Target, chloroplastic protease Do-like 8 from flowering plants (possibly a single domain): MSYACQVVRAGLNIEIAPDLIANQLNVRNGALILQVPGNSLAAKAGLLPTTRGFAGNIVLGDIIEAVDGKPVRSKADLYKALDNYNIGDEVRLKIRRGNENMELSIALEEKDS

Starting nanobody (VHH): QVQLQESGGGLVQAGGSLRLTCALSERIPNLLEDGWFRQPPGKEREFVASLAWGDGGTHYTDSVKGRFTISRDNAENTLYLQMNSLKTEDTAVYYCAAQVYDLRSSNLIKIYWGQGTQVTVSS

Folding the sequences together gives this model.
């Protein structure tokens, strides 16, 4: 097994739903955001977490569908799309929030390992 | 700081209609959900209706389904509760609520409450 040069990876500092959980919530395309830490650049950019509503229902958070035009169909696609970026790079996210599509820009942070 | 103010309460005869208004003091970019709750005399506050920000999904407690409608005017930053076919058991103080993702809170999710408006339905 060759050992590649260790590089500190850039990321969004958010919790993305595992594919099984996303599928159970009927999210078949994109990366569903579960948690956004309050001190993150993702929070400052206005990304929304998945929450529990007043009626006890699930209120879905943002679903990431593209990074700088590169399609994101799953959690794995999101990580692949970010592999070539550095900490501090700004990316353009295409997200779905309910029935609306929107784009927002966010700087990448050190990925939590 | 977000403040919520209800209005439109009052005395109404059974079978009548009333429209409650909840004014939010500022636009809330991280609003997750709006809601209406009520507290009948001598009882605990109970859920009435909710409206999710993203998909516009609504939920209602069973006793008000088909009679009450929650809605929002984003341009006016205002939440409404249209109450039709009112019954004496709808008598309560009605509260609006907003569930917000708060960037500065350690809990991340914060609920803001209004001060309430009295609705009295007479037979």
């Amino acid at each position: 097994m060759s050992y590649a040069c260790q590089v500190v990876r850039a990321g969004l500092n958010i919790e993305i739903a595992p594919d099984l959980i996303a599928n159970q919530l009927n999210v078949r395309n994109g990366a569903l955001i579960l948690q956004v830490p309050g001190n993150s650049l993702a929070a400052k950019a206005g990304l929304l977490p998945t929450t529990r509503g007043f009626a006890g229902n699930i209120v879905l958070g943002d679903i990431i569908e593209a990074v700088d035009g590169k399609p994101v169909r799953s959690k794995a696609d999101l990580y692949k799309a970010l592999d070539n970026y550095n900490i501090g790079d700004e990316v353009r996210l295409k997200i779905r929030r309910g029935n609306e599509n929107m784009e927002l820009s966010i700087a990448l942070e050190e990925k939590d390992s | 700081q977000v403040q919520l103010q209800e209005s439109g309460g009052g005395l109404v005869q059974a079978g009548g209609s009333l429209r409650l208004t909840c004014a939010l003091s500022e636009r809330i970019p991280n609003l997750l959900e709006d809601g209406w709750f009520r507290q009948p005399p001598g009882k605990e506050r109970e859920f009435v209706a909710s409206l999710a920000w993203g998909d516009g999904g609504t939920h209602y407690t069973d006793s008000v389904k088909g009679r009450f409608t929650i809605s929002r005017d984003n341009a006016e930053n205002t939440l409404y509760l249209q109450m039709n076919s009112l019954k004496t058991e709808d008598t309560a103080v009605y509260y609006c609520a907003a569930q917000v993702y708060d960037l500065r809170s350690s809990n991340l999710i914060k609920i803001y409450w209004g001060q309430g408006t009295q609705v009295t339905v007479s037979s």

The site consisted mostly of target loops between L34 and V59, with a helical stretch at A42 to K44 and a few strand residues. Target F54 was surrounded by binder E33, F37, F47, S50, A97, Q99 and I111, while the binder's CDR3 also reached target V36, A43, L48, P49 and T51. Residues are numbered sequentially along each chain, not by an antibody scheme. Every structure and outcome here reflects a computed view of the interface rather than a laboratory measurement.

## Round 1: G54->E and Y101->W

Binder G54 in CDR2 grazed target R97, G98 and N99. Binder Y101 in CDR3 lay against target V36, L48 and P49 and hydrogen-bonded to the V36 backbone. Taken together, the mutations appeared neutral for predicted binding and were dropped. W101 lacked the hydrogen bond and covered target L48, P49 and T51, so its larger ring may have traded one interaction for another. E54 stayed peripheral.

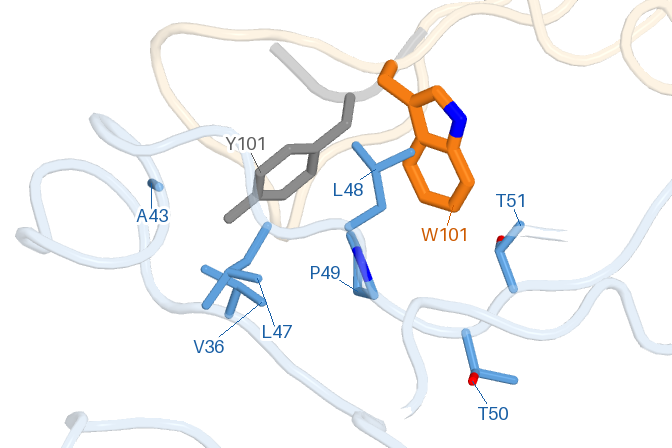
Y101->W, with the old side chain in gray, the new one in orange, and target residues including V36, L48, P49 and T51 in blue. The close-ups each come from a single predicted structure, whose polar contacts are dashed; a bond that most other predictions lack is treated as absent in the text.

## Round 2: K110->Y

Binder K110 in CDR3 had no consistent contact with the target. The modelled interface after K110->Y was plausibly as stable as before, and the starting design remained the running best. Tyrosine found no partner either, which probably explains the indifference.

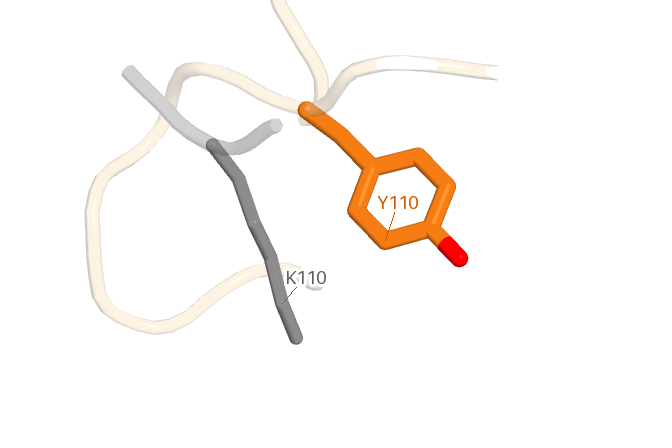
K110->Y, with no target residue near enough to be drawn.

## Round 3: L108->Y

Binder L108 in CDR3 brushed target V36 and G38. Predicted binding after L108->Y was about the same, so leucine stayed. Tyrosine rested on target G38 and hydrogen-bonded to its backbone, and binder E33 gained a hydrogen bond to target N57. Binder L32 left target L48, however, perhaps offsetting these gains.

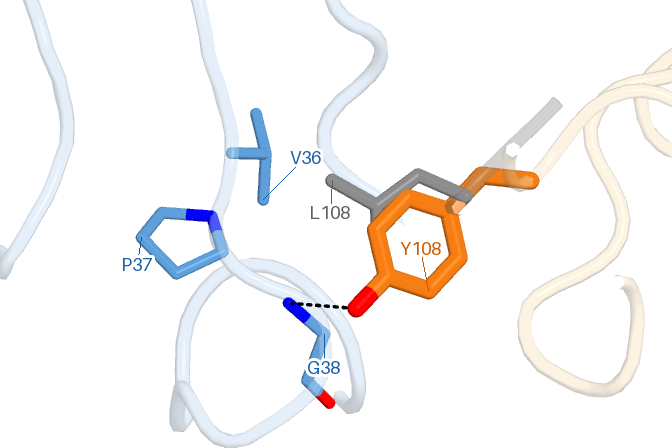
L108->Y beside target V36, P37 and G38.

## Round 4: Y101->A and L103->F

In CDR3, Y101 contacted target V36, L48 and P49, and L103 contacted target A43. As a pair, the mutations appeared to leave predicted binding unchanged, and neither was kept. A101 only skimmed target L48, whereas F103 spread across target A43, G46, L47 and L48. The new ring may have compensated for the one removed.

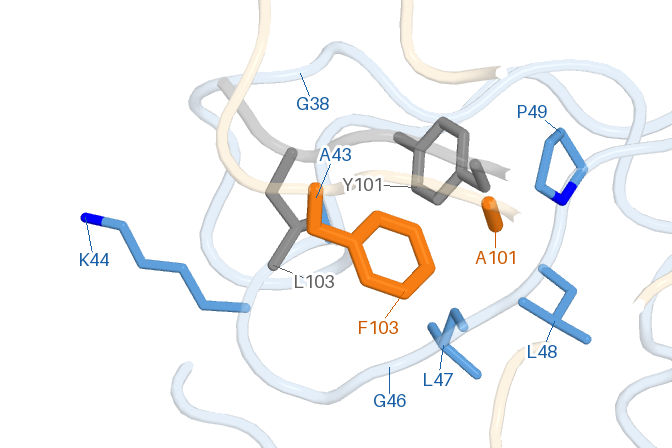
Y101->A and L103->F with target residues including A43, G46, L47, L48 and P49.

## Round 5: D55->T

Binder D55 in CDR2 lightly touched target G98 and N99. After D55->T, the computed interface was about as stable, and the running best stood. Threonine added a faint contact with target L60, and binder A52 met target V59. The charge at this edge position seemed to matter little.

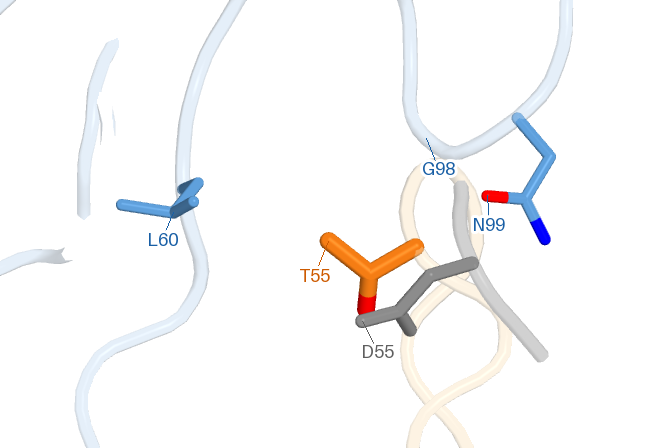
D55->T near target L60, G98 and N99.

## Round 6: E33->F and A97->Y

Binder E33 in CDR1 lay against target G53 and F54 and hydrogen-bonded to the F54 backbone. Binder A97 in CDR3 also touched target F54. Together, the mutations appeared to strongly disfavor predicted binding and were discarded. The binder could no longer be placed reliably on the target. Two added rings may have crowded the pocket for target F54, and phenylalanine cannot make glutamate's side-chain hydrogen bond, but neither mutation was tested alone.

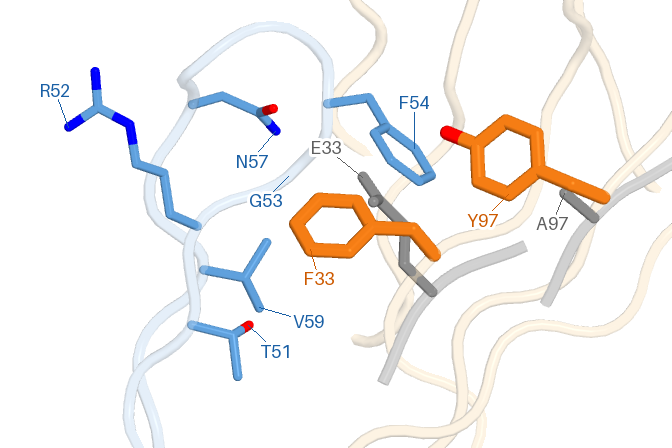
E33->F and A97->Y with target residues including G53, F54, N57 and V59.

## Round 7: L103->P

Binder L103 rested on A43 in the target helix. Binding after L103->P was predicted to be stronger, and this design became the running best. Proline kept that contact and added target G38. Because its ring restricts the backbone, it may have held CDR3 in a shape suited to this surface.

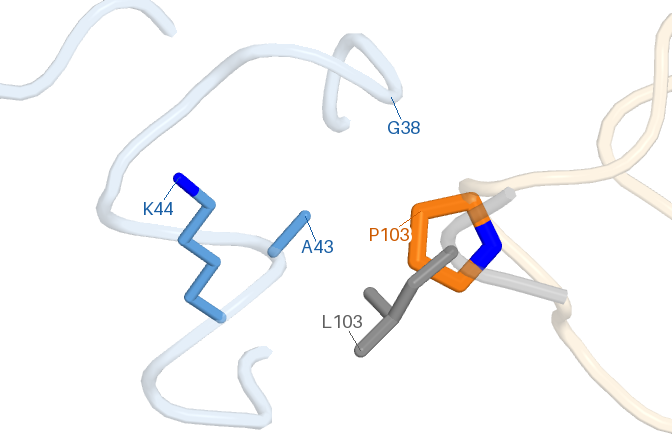
L103->P beside target G38, A43 and K44.

## Round 8: S50->L and Y101->H

Binder S50 in CDR2 bordered target F54, and binder Y101 engaged target V36, L48 and P49. The modelled interface after both mutations was plausibly far less stable, and they were not kept. L50 touched target F54 and A55, while H101 contacted target G46 and L48 without the hydrogen bond to V36. Binder H59 also lost target A55. Earlier pairs had tolerated replacing Y101, which suggests crowding by L50, although the two effects were not separated.

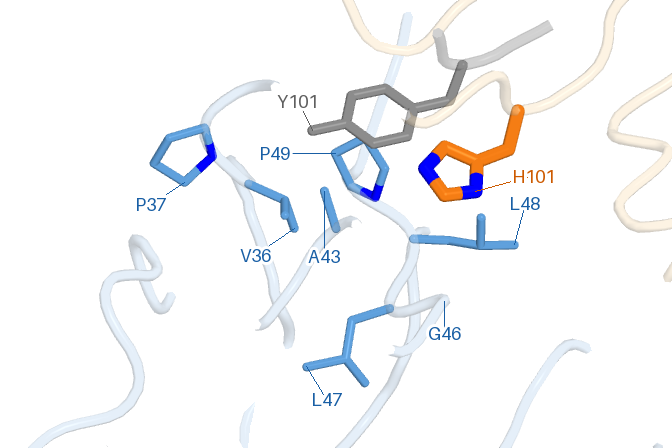
Y101->H with target residues including V36, G46, L48 and P49.

## Round 9: I111->T

Binder I111 in CDR3 leaned on target F54. Taken on its own, I111->T appeared neutral for predicted binding, and isoleucine was retained. Threonine preserved the contact, suggesting that a smaller, more polar side chain with the same branching could serve here.

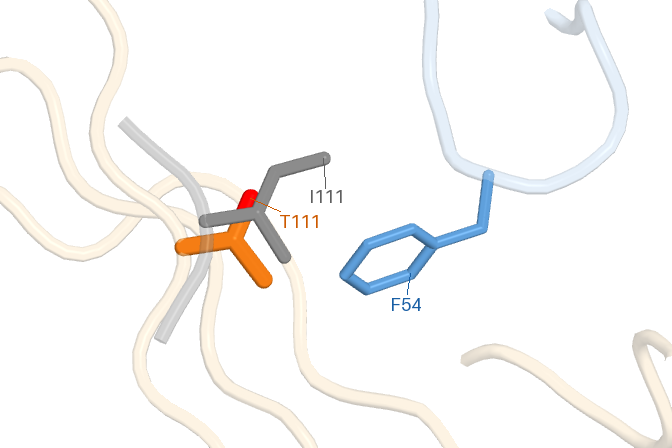
I111->T next to target F54.

## Round 10: A52->N and Q99->L

Binder A52 in CDR2 made no lasting target contact, and binder Q99 in CDR3 flanked target F54. The predicted interface after these mutations was plausibly more stable, and both joined P103 in the running best. L99 still contacted target F54, while N52 grazed target N57 and V59. Elsewhere, binder E33 reached target V59 and the backbone of binder G54 hydrogen-bonded to target N99, though binder Y101 lost its bond to target V36. Nonpolar leucine may suit a phenyl ring better than glutamine does, but the gain belonged to the pair.

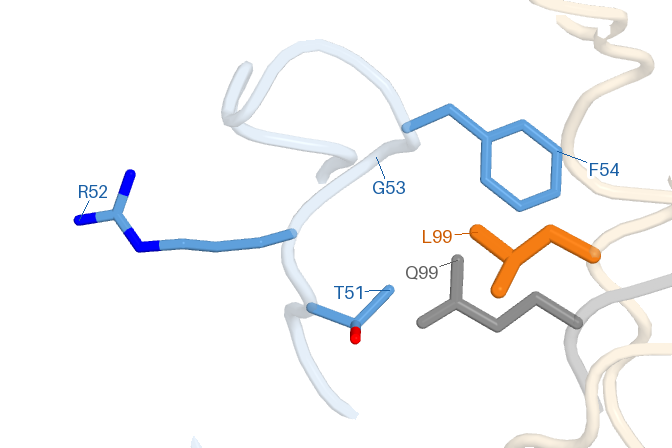
Q99->L with target T51, R52, G53 and F54.

## Round 11: G35->I

Binder G35 in CDR1 lay just within reach of target F54. Predicted binding after G35->I was far weaker, so glycine stayed. No dependable arrangement of the complex emerged. Glycine probably left room for the target's ring that a branched side chain would fill.

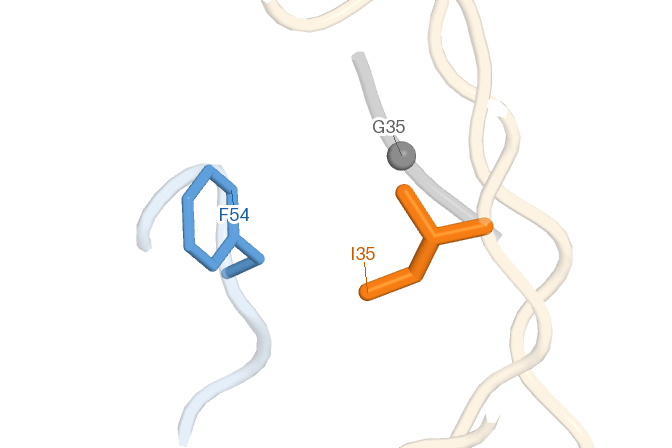
G35->I beside target F54.

## Round 12: L108->V

By this stage, binder L108 sat against target V36, A43 and P49. By itself, L108->V appeared to favor predicted binding, and it entered the running best. Valine kept the same partners. Binder P103 gained a backbone-to-backbone hydrogen bond with target N39 and contact with A43, and binder Y101 reached target L47, although hydrogen bonds to target N57 and N99 were lost. The shorter side chain may have let CDR3 settle closer.

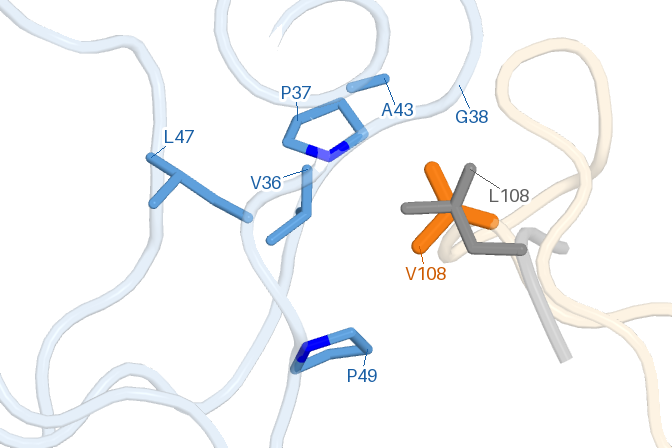
L108->V among target residues including V36, A43, L47 and P49.

## Round 13: I109->F

Binder I109 in CDR3 lay across target P49 and T51. The modelled interface after I109->F was plausibly less stable, and the mutation was dropped. Phenylalanine touched the same residues, but binder Y101 lost its hydrogen bond to the target A43 backbone and binder N107 lost target Q35. Despite gains at CDR1 and CDR2, the bulkier ring seemed to unsettle CDR3.

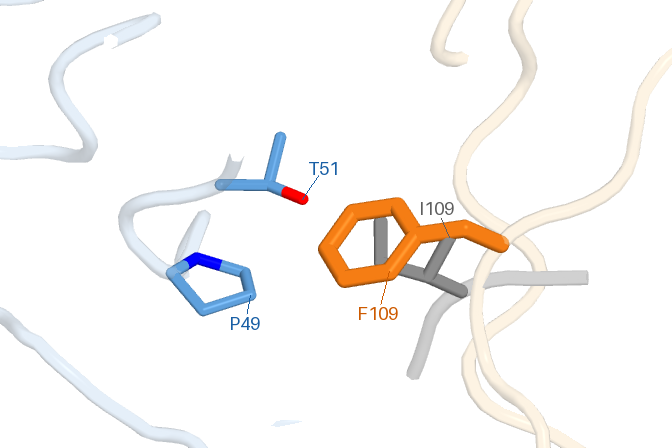
I109->F against target P49 and T51.

## Round 14: D34->L

Binder D34 in CDR1 had only marginal contact with target F54. Binding after D34->L was predicted to be weaker, and aspartate was retained. Leucine was equally marginal, yet binder Y101 exchanged its hydrogen bonds to the backbone of target A43 and L47 for one to V36. The local contacts did not explain the result, and the effect may have been indirect.

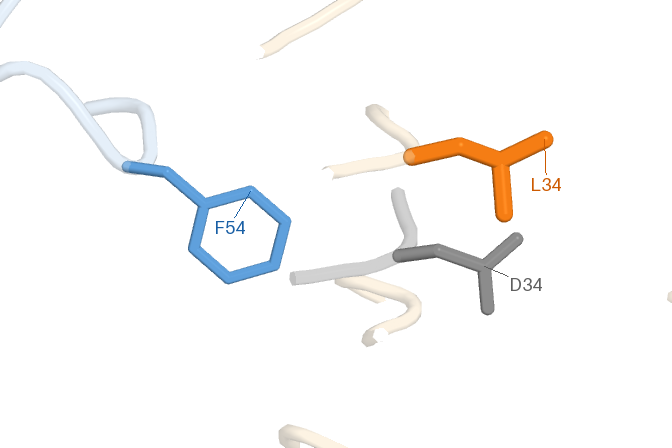
D34->L near target F54.

## Round 15: S105->R

Binder S105 in CDR3 brushed target G38. On its own, S105->R appeared to strongly disfavor predicted binding and was discarded. Arginine added no contact, while binder N107 lost target Q35 and P49 and its hydrogen bond to the target V36 backbone. The long, charged side chain may have distorted this part of the loop.

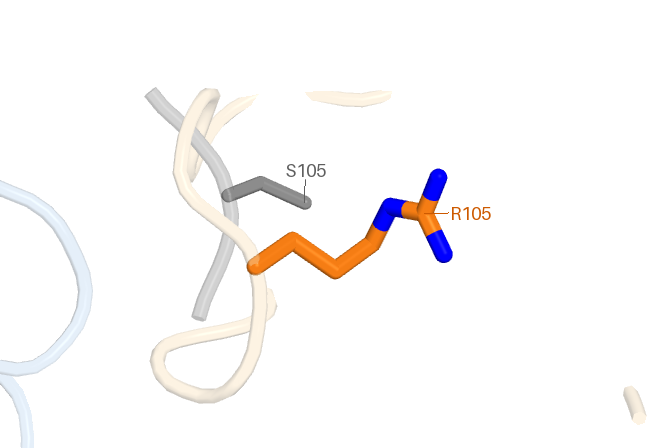
S105->R, with no target residue close enough to appear.

## Round 16: I109->H

Binder I109 provided a nonpolar surface for target P49 and T51. The computed interface after I109->H was plausibly much less stable, so the running best was unchanged. Histidine lost target P49 and scarcely reached T51, and binder Y101 lost its hydrogen bonds to target A43 and L47. Alongside I109->F, this suggested a poor fit for flat rings, especially a polar one.

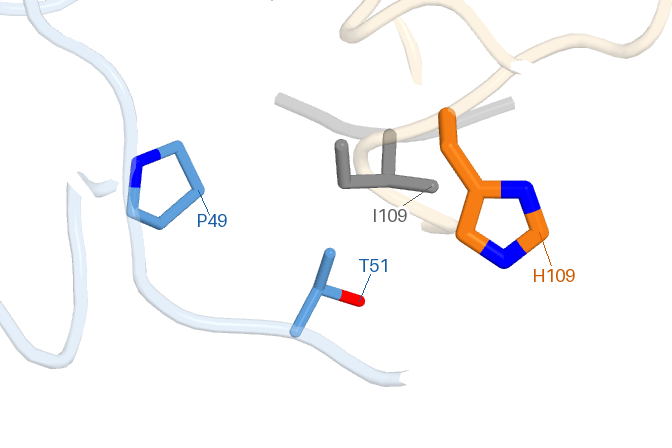
I109->H with target P49 and T51.

## Round 17: S106->G

Binder S106 in CDR3 had no persistent partner on the target. Predicted binding after S106->G was weaker, and serine stayed. Glycine formed a backbone-to-backbone hydrogen bond with target G38, so the contacts did not account for the decline. Added loop flexibility is one possible cause.

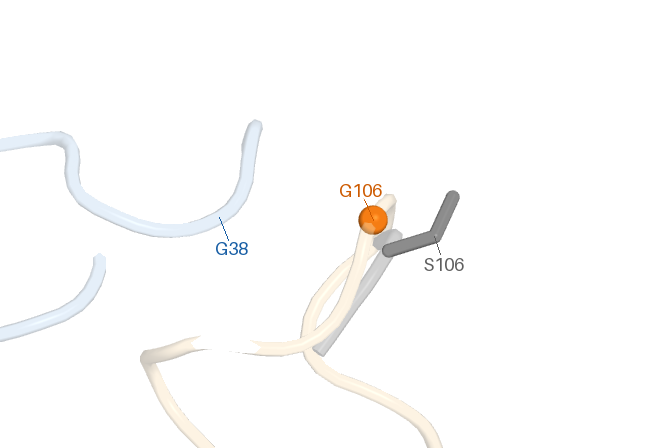
S106->G beside target G38.

## Round 18: P103->Y

Binder P103 rested on target A43 and shared a backbone hydrogen bond with target N39. Taken alone, P103->Y appeared to strongly disfavor predicted binding and was not kept. Tyrosine retained both interactions and added target K44, but binder Y101 lost target G46 and its bond to A43. Proline's restraint on the loop probably mattered more than extra contact, consistent with its earlier advantage over leucine.

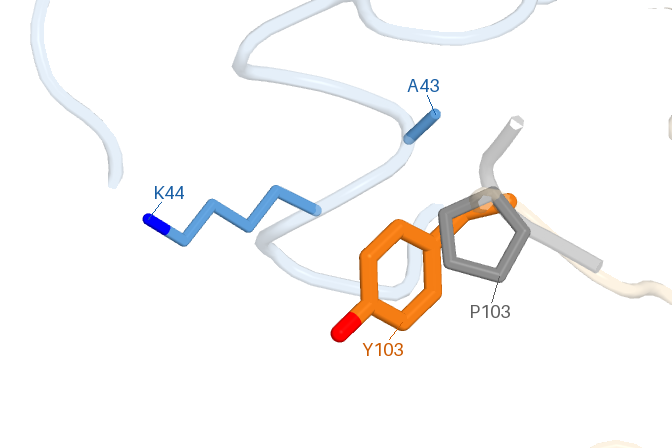
P103->Y against target A43 and K44.

## The final design and the target's preferences

The overall best design carried A52->N, Q99->L, L103->P and L108->V: QVQLQESGGGLVQAGGSLRLTCALSERIPNLLEDGWFRQPPGKEREFVASLNWGDGGTHYTDSVKGRFTISRDNAENTLYLQMNSLKTEDTAVYYCAALVYDPRSSNVIKIYWGQGTQVTVSS

It was predicted to bind far better than the starting nanobody, and its interface was modelled with confidence.

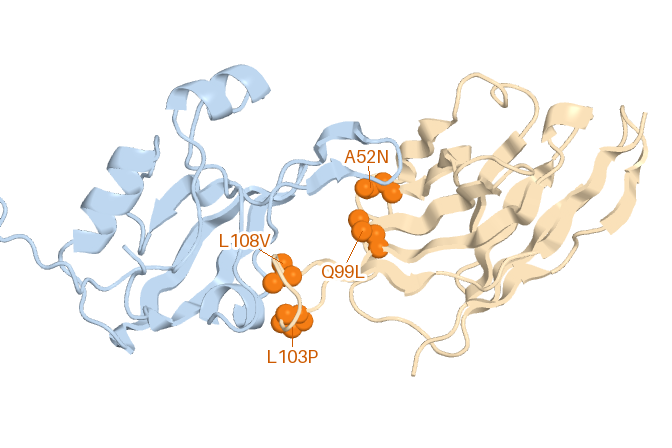
The whole final complex, with the target in pale blue, the binder in pale orange and the side chains that differ from the start as orange spheres.

The predictions favored a roomy, largely nonpolar pocket for target F54. Its walls were the binder's aromatic F37 and F47, small S50 and A97, and aliphatic L99 and I111, with E33 hydrogen-bonding to the target backbone. L99 was favored in combination with N52, and threonine was tolerated at binder position 111.

They also favored a compact CDR3 along target Q35 to T51. In the binder, this meant proline at 103 against the helix, a short branched side chain at 108, and isoleucine at 109. Binder Y101 and N107 combined surface contact with hydrogen bonds to the target backbone, although Y101 had been replaceable in some early pairs.

The predictions argued against bulk around target F54, whether at binder position 35 or in the pairs involving 33, 97 and 50. They also disfavored aromatic rings at binder position 109, tyrosine at 103, leucine at 34, arginine at 105 and glycine at 106. An added contact was no guarantee of better predicted binding, and preserving the pocket and the shape of CDR3 seemed to count for more.